Mutants of a minibinder against a Paramecium Par3/HAL domain protein

The target is a Par3/HAL N-terminal domain-containing protein from Paramecium.

Target sequence: MKIEVHIKDKQFAINCGDGLQKVKWLGDVAIFRHSHFYSQINSTTKGIKLENGEMVDLNAIISSTLAENTHVWVVLKEDLEAMGMDAKQQQQQHKRPITAVSRRK

Starting binder: SLLNFFSAEEAAATFNEMVKKAPKKYKFVTEMGAEVMEEGKKSITPEEFAQIAEDFLRIVGLLP

Folding the sequences together gives this model.
Amino acid sequence: MKIEVHIKDKQFAINCGDGLQKVKWLGDVAIFRHSHFYSQINSTTKGIKLENGEMVDLNAIISSTLAENTHVWVVLKEDLEAMGMDAKQQQQQHKRPITAVSRRK
Amino acid sequence: SLLNFFSAEEAAATFNEMVKKAPKKYKFVTEMGAEVMEEGKKSITPEEFAQIAEDFLRIVGLLP
Repeated sequence: MKIEVHIKDKQFAINCGDGLQKVKWLGDVAIFRHSHFYSQINSTTKGIKLENGEMVDLNAIISSTLAENTHVWVVLKEDLEAMGMDAKQQQQQHKRPITAVSRRK
Repeated sequence: SLLNFFSAEEAAATFNEMVKKAPKKYKFVTEMGAEVMEEGKKSITPEEFAQIAEDFLRIVGLLP
């Protein structure tokens, strides 16, 4: 089975065979390919998102949670930090990361 | 790809020998690569395994 993995502004088709690996594996392979072809990423996968923004359990098995040809987006350490900065900017009304926003509401 | 393996076990063993040559400054990438290769052998093809190994080896300077 094949998954379309988006990382930064790049996309890689990753072949997972029977998909018996953890979801986190998809992100880590994409990190290696990005580091090979573009710029090095010195962190491991922090999350995997679907197109609708839903986070996938990194410890779930690929074939149990994703369909063939599904698109996923890698969440990196810098993406979490940028989300905190973006949340602070949007949250000129909230001034906190997404988790802190939940506590204010 | 430049690498050719008959099995995931052969690919993982070959990868482990190659990573011993990697400079110590690549410790994080080496450790993550070992996890990726070990996890991948559950179901990926030898060809895809070889591509992942080449990606790693080029990052750490063991392939051109």

Every structure and every effect on binding here is computed, not measured.

Assume the binder takes F to S at position 6 and I to T at position 44, both in loops. F6 has no lasting target contact, while I44 rests against target C16 and W25. Is binding predicted to drop?

Result: No, it is predicted to rise sharply. T44 keeps W25 and hydrogen-bonds to target Q21, while binder E48 bonds to the target's N15 backbone and binder Q51 meets target R33. The threonine hydroxyl plausibly helps, though neither mutation is tested alone. This mutant becomes the parent, the basis for each mutant until a better one replaces it.

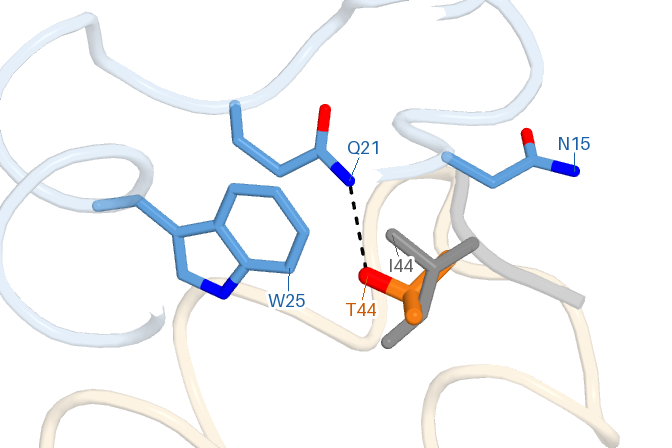
I to T at position 44, old binder overlaid on the new pose, with the old side chain gray, the new orange, and target N15, Q21 and W25 blue. Only one of the repeated predictions is pictured each time, with dashes for its possible hydrogen bonds; the text goes by what most predictions agree on, which may be fewer bonds.

Binder G40, in helix 2, grazes target Q21 and W25. The binder's loop residue S43 touches target D18 and L20 and hydrogen-bonds to Q21 and the backbone of C16, G19 and L20. Does G to I at position 40 with S to I at position 43 weaken predicted binding?

Result: Yes, greatly. No reliable complex emerges. The lost hydroxyl, the added bulk or both could be responsible.

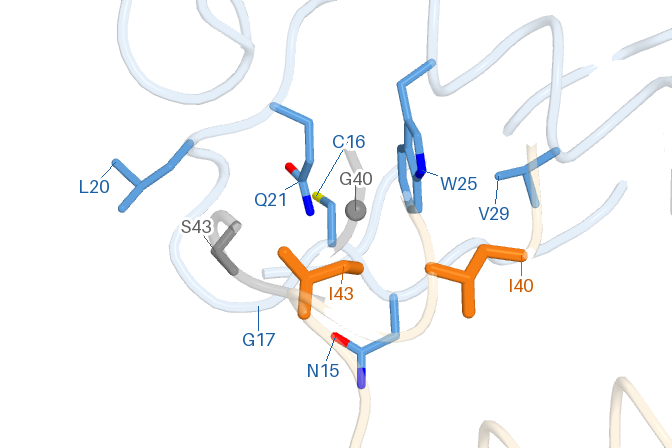
G to I at position 40 and S to I at position 43, near target C16, L20, Q21 and W25.

How does S to A at position 43 alone, at the serine bonded to the target's backbone, alter recognition?

Result: Predicted recognition worsens severely, and the binder's placement is uncertain. Alanine adds no bulk, which suggests that the hydroxyl's hydrogen bonds anchor this loop.

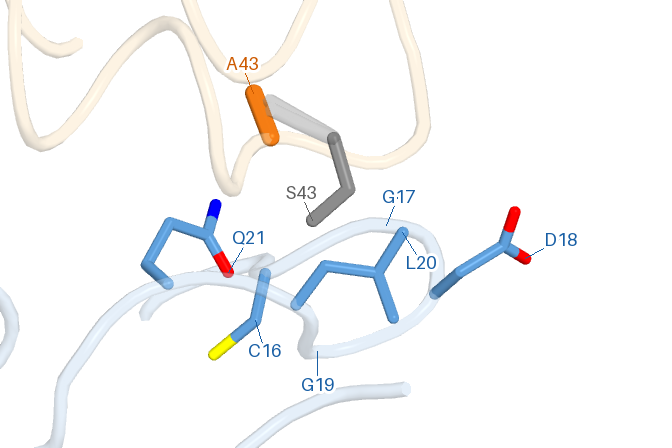
S to A at position 43, overlaid on the parent's pose, beside target C16 through Q21.

Could G to W at position 40, where glycine just reaches target Q21 and W25, give the binder a tighter hold?

Result: No, a far looser hold is predicted, with no trustworthy arrangement of the chains. Helix 2 probably runs too close to the target here to admit a large side chain.

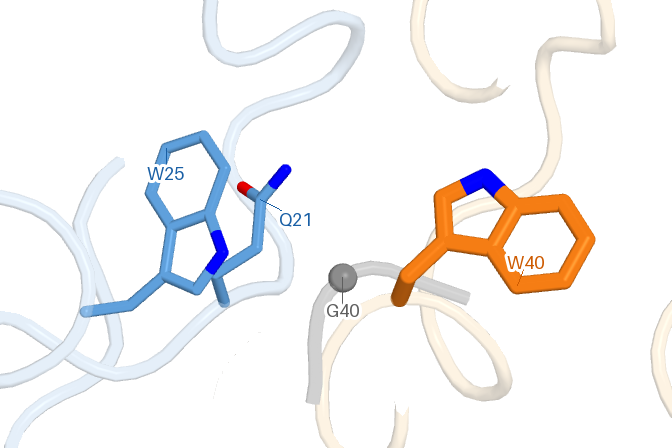
G to W at position 40, with target Q21 and W25.

In helix 3, binder E48 touches target N15, bonds to its backbone and forms a salt bridge with target R33. Binder R58 leans on target H36. Does E to D at position 48 with R to K at position 58 compromise recognition?

Result: Yes, predicted recognition suffers. K58 still meets H36, but D48 only brushes N15 and loses the salt bridge. Aspartate may be too short, although the lysine could share the blame.

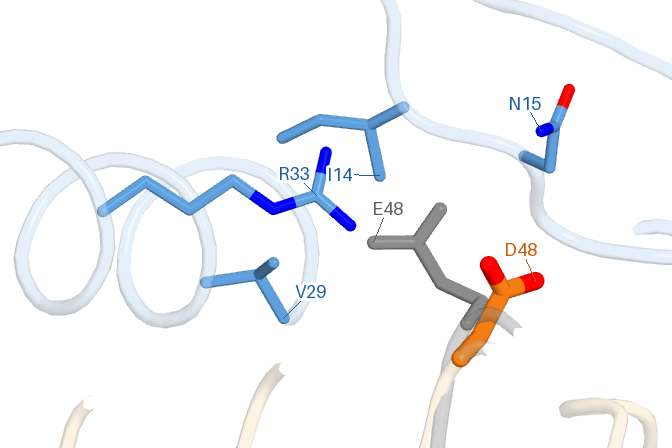
E to D at position 48, with target N15, V29 and R33.

Would a mutant with E to W at position 48, replacing the partner of target N15 and R33, bind better or worse than the parent?

Result: Worse, by prediction. W48 trades those partners for target W25, and binder S43 loses its links to target D18, G19 and L20. An aromatic contact seems a poor substitute for a long acidic side chain.

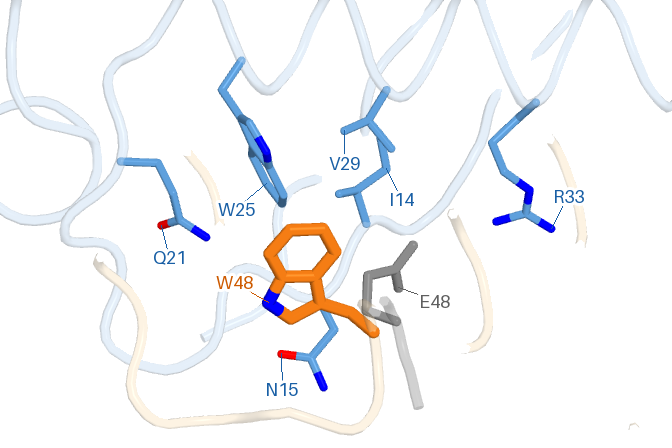
E to W at position 48, with target N15, W25 and R33.

Assume I to L at position 52, where the helix 3 isoleucine sits against target V29 and F32. Is binding predicted to drop?

Result: Yes, it is predicted to drop steeply. L52 keeps only V29. Binder E48 loses its bond to target N15, and binder D55 its packing against target F32 and R33. The two side chains are equal in size, so their branching probably matters.

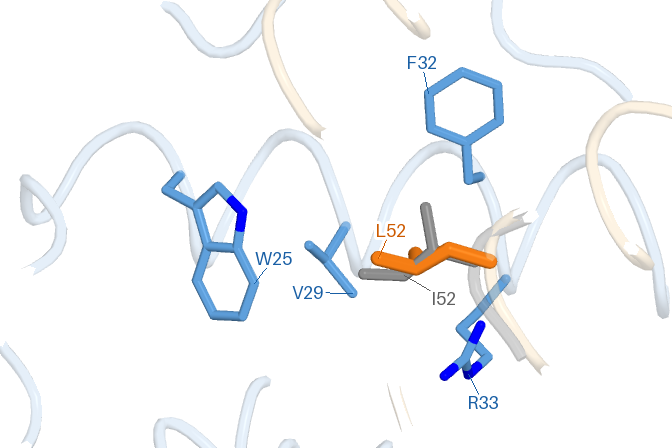
I to L at position 52, among target W25, V29, F32 and R33.

Binder E39, in helix 2, lies along target Q21, K22 and W25 and hydrogen-bonds to the K22 backbone. Does E to V at position 39 weaken predicted binding?

Result: Yes, drastically, leaving no dependable binding mode. Valine's side chain cannot accept that hydrogen bond, a likely cause.

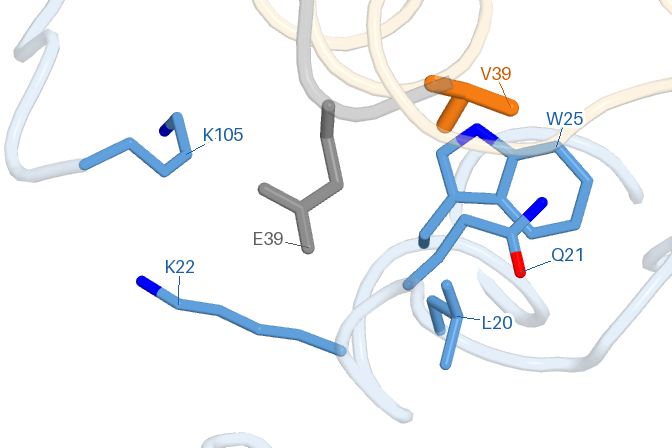
E to V at position 39, overlaid on the parent's pose, with target Q21, K22 and W25.

Binder V36, also in helix 2, nestles against target D28 and F32, and its backbone hydrogen-bonds to target W25. How does V to P at position 36 alter recognition?

Result: Predicted recognition becomes much worse, and the binder cannot be placed with confidence. Proline lacks the amide hydrogen a helix needs and may distort this stretch.

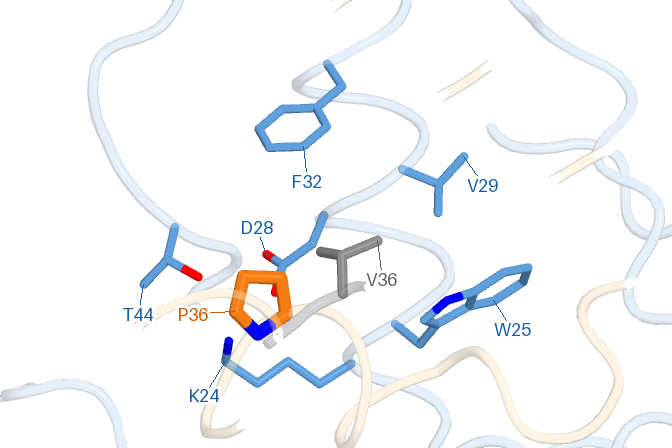
V to P at position 36, overlaid on the parent's pose, with target W25, D28 and F32.

Could V to R at position 36, at the same valine beside target D28 and F32, tighten the hold?

Result: No, the predicted hold is far looser, with no convincing complex. Arginine could in principle pair with D28, but it is probably too large for this space.

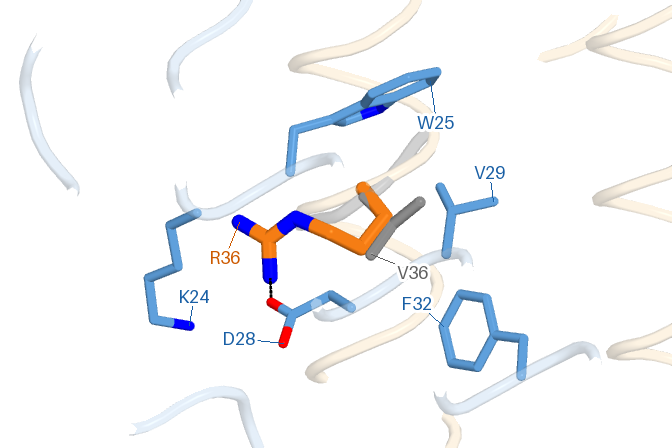
V to R at position 36, with target W25, D28 and F32.

Does E to D at position 39, at the acid touching target Q21, K22 and W25, compromise recognition?

Result: Yes, predicted recognition declines. D39 keeps Q21, W25 and the backbone bond but no longer lies against K22. Binder V36 gains target W25, while binder E48 loses its bond to target N15. Since valine costs more, both the carboxylate and its reach appear to count.

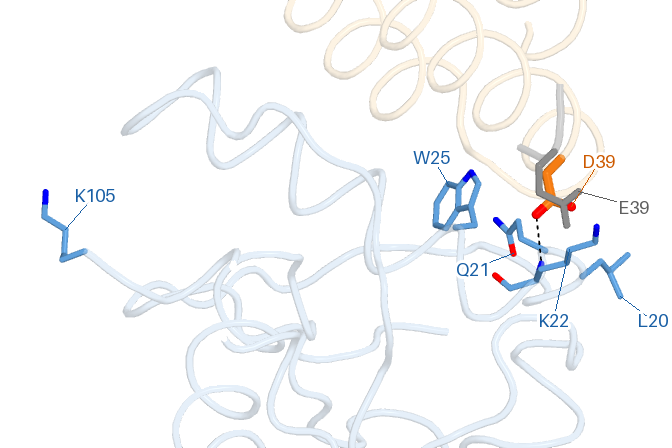
E to D at position 39, with target Q21, K22 and W25.

Binder F56, in helix 3, only skims target F32. Would a mutant with F to I at position 56 bind better or worse than the parent?

Result: It is predicted to bind better and becomes the parent. I56 settles against F32, although binder V29 and I52 lose that ring and binder D55 stops packing against target R33. A compact, branched side chain may fit F32 more easily.

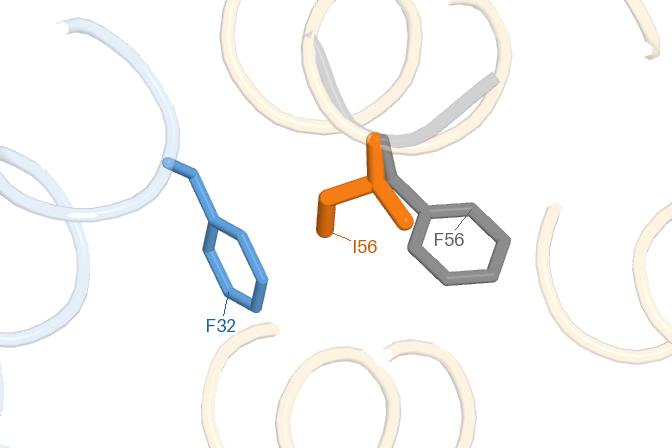
F to I at position 56, with target F32.

Assume F to M at position 49, a helix 3 site with no persistent target contact. Is binding predicted to drop?

Result: No, it is predicted to rise, making this mutant the parent. M49 has no regular target partner either, but binder D55 regains its packing against target R33 and hydrogen-bonds to target H36. The benefit looks indirect, perhaps through a shift of helix 3.

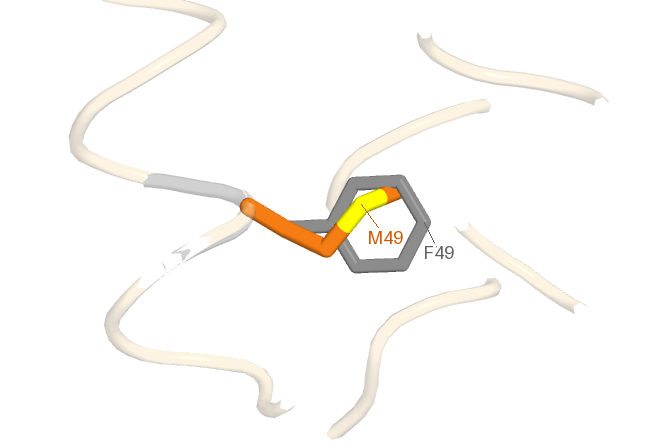
F to M at position 49, with no target residue near enough to draw.

Binder G33, in helix 2, makes glancing contact with target F32. Does G to K at position 33 weaken predicted binding?

Result: Yes, by a wide margin. K33 presses on F32, but binder M32 loses target D28 and I31, and binder F28 loses target S43. The added side chain may wedge the helix away.

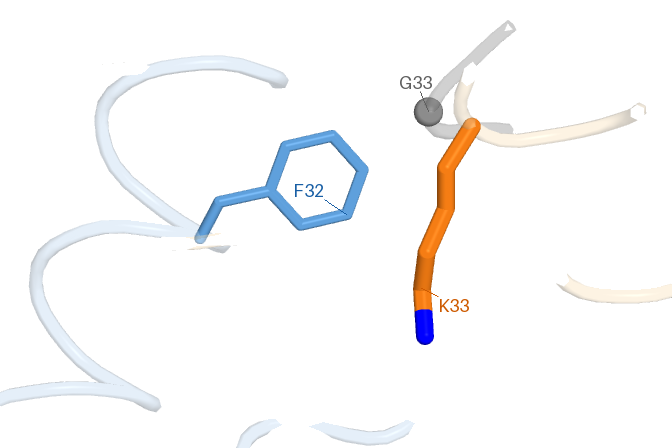
G to K at position 33, with target F32.

Binder F28, in helix 2, touches target S43, and binder I56 touches target F32. How does F to S at position 28 with I to V at position 56 alter recognition?

Result: Predicted recognition is about the same, and the parent stays. S28 has no stable target contact, while V56 retains F32. The ring at 28 seems dispensable and valine adequate at 56, unless opposing effects cancel.

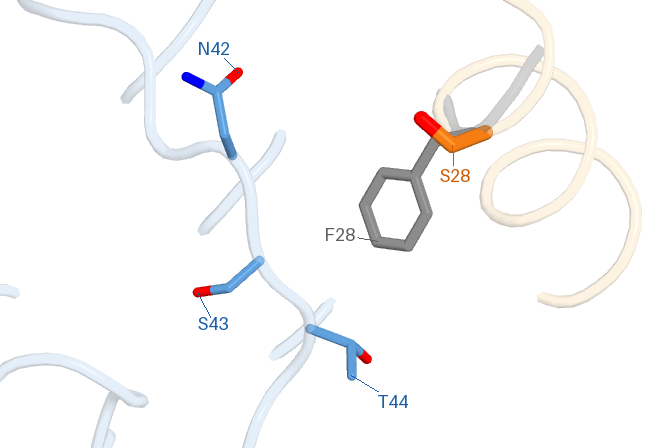
F to S at position 28, with target N42, S43 and T44.

Binder V36 now fits against target W25, D28 and F32. Could V to Y at position 36 give a tighter hold?

Result: No, a much looser one is predicted. Y36 keeps valine's contacts, and binder T44 gains target C16 and a bond to the N15 backbone. However, binder M32 loses target D28 and I31, and binder F28 moves from target S43 to I41. The bulky ring probably displaces helix 2.

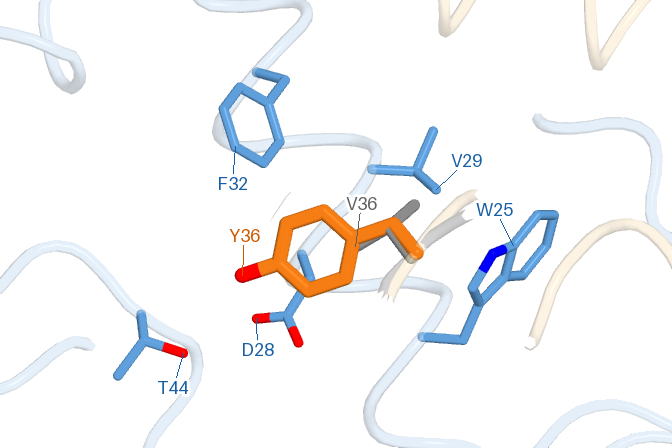
V to Y at position 36, with target W25, D28 and F32.

Binder I59, in helix 3, contacts target F32, S35 and H36. Does I to V at position 59 compromise recognition?

Result: No, predicted recognition is essentially unaffected, and the parent is kept. V59 retains S35 and H36 but gives up F32, suggesting that this contact adds little.

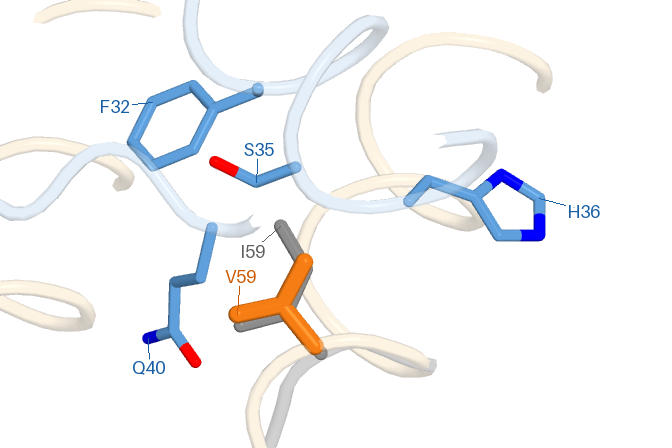
I to V at position 59, with target F32, S35 and H36.

Binder V29, in helix 2, lightly brushes target F32 and Q40. Would a mutant with V to E at position 29 bind better or worse than the parent?

Result: Neither; predicted binding is similar, and the mutation is not kept. E29 hydrogen-bonds to Q40, but at the interface rim that bond may merely replace one with water.

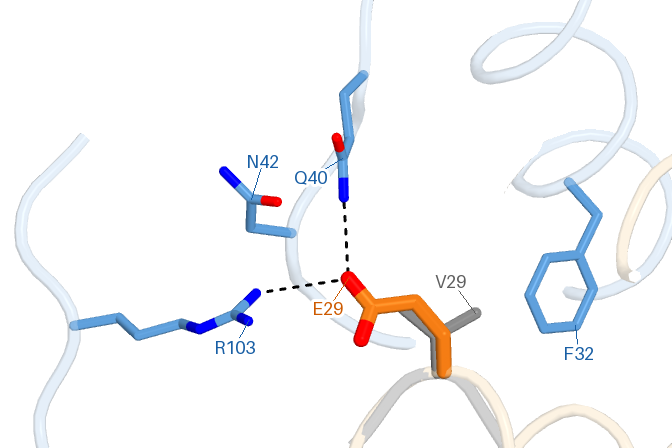
V to E at position 29, with target F32, Q40 and N42.

The best design overall, predicted to bind far better than the start, carries F to S at position 6, I to T at position 44, F to M at position 49 and F to I at position 56.

Its sequence: SLLNFSSAEEAAATFNEMVKKAPKKYKFVTEMGAEVMEEGKKSTTPEEMAQIAEDILRIVGLLP

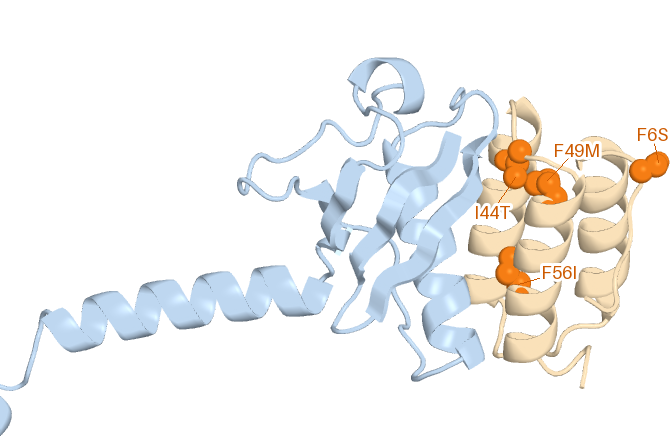
The whole final complex, target pale blue and binder pale orange, with side chains that differ from the start as orange spheres.

What does this target want from a binder? The predictions favor well-placed polar groups facing the target's N15 to K22 stretch and R33: serine at binder position 43, full-length glutamates at 39 and 48, and probably threonine at 44. Against target W25, V29 and F32, they favor compact hydrophobic side chains that branch close to the backbone, with valine at 36 and isoleucine at 52 and 56, helped indirectly by methionine at 49. Binder M32 and D55 also sit in the modelled interface but are untested, while positions 28, 29 and 59 tolerate the mutations tried.

The predictions argue against bulk at binder glycines 33 and 40, proline or large side chains at 36, leucine at 52, and removing or shortening the polar side chains at 39, 43 and 48.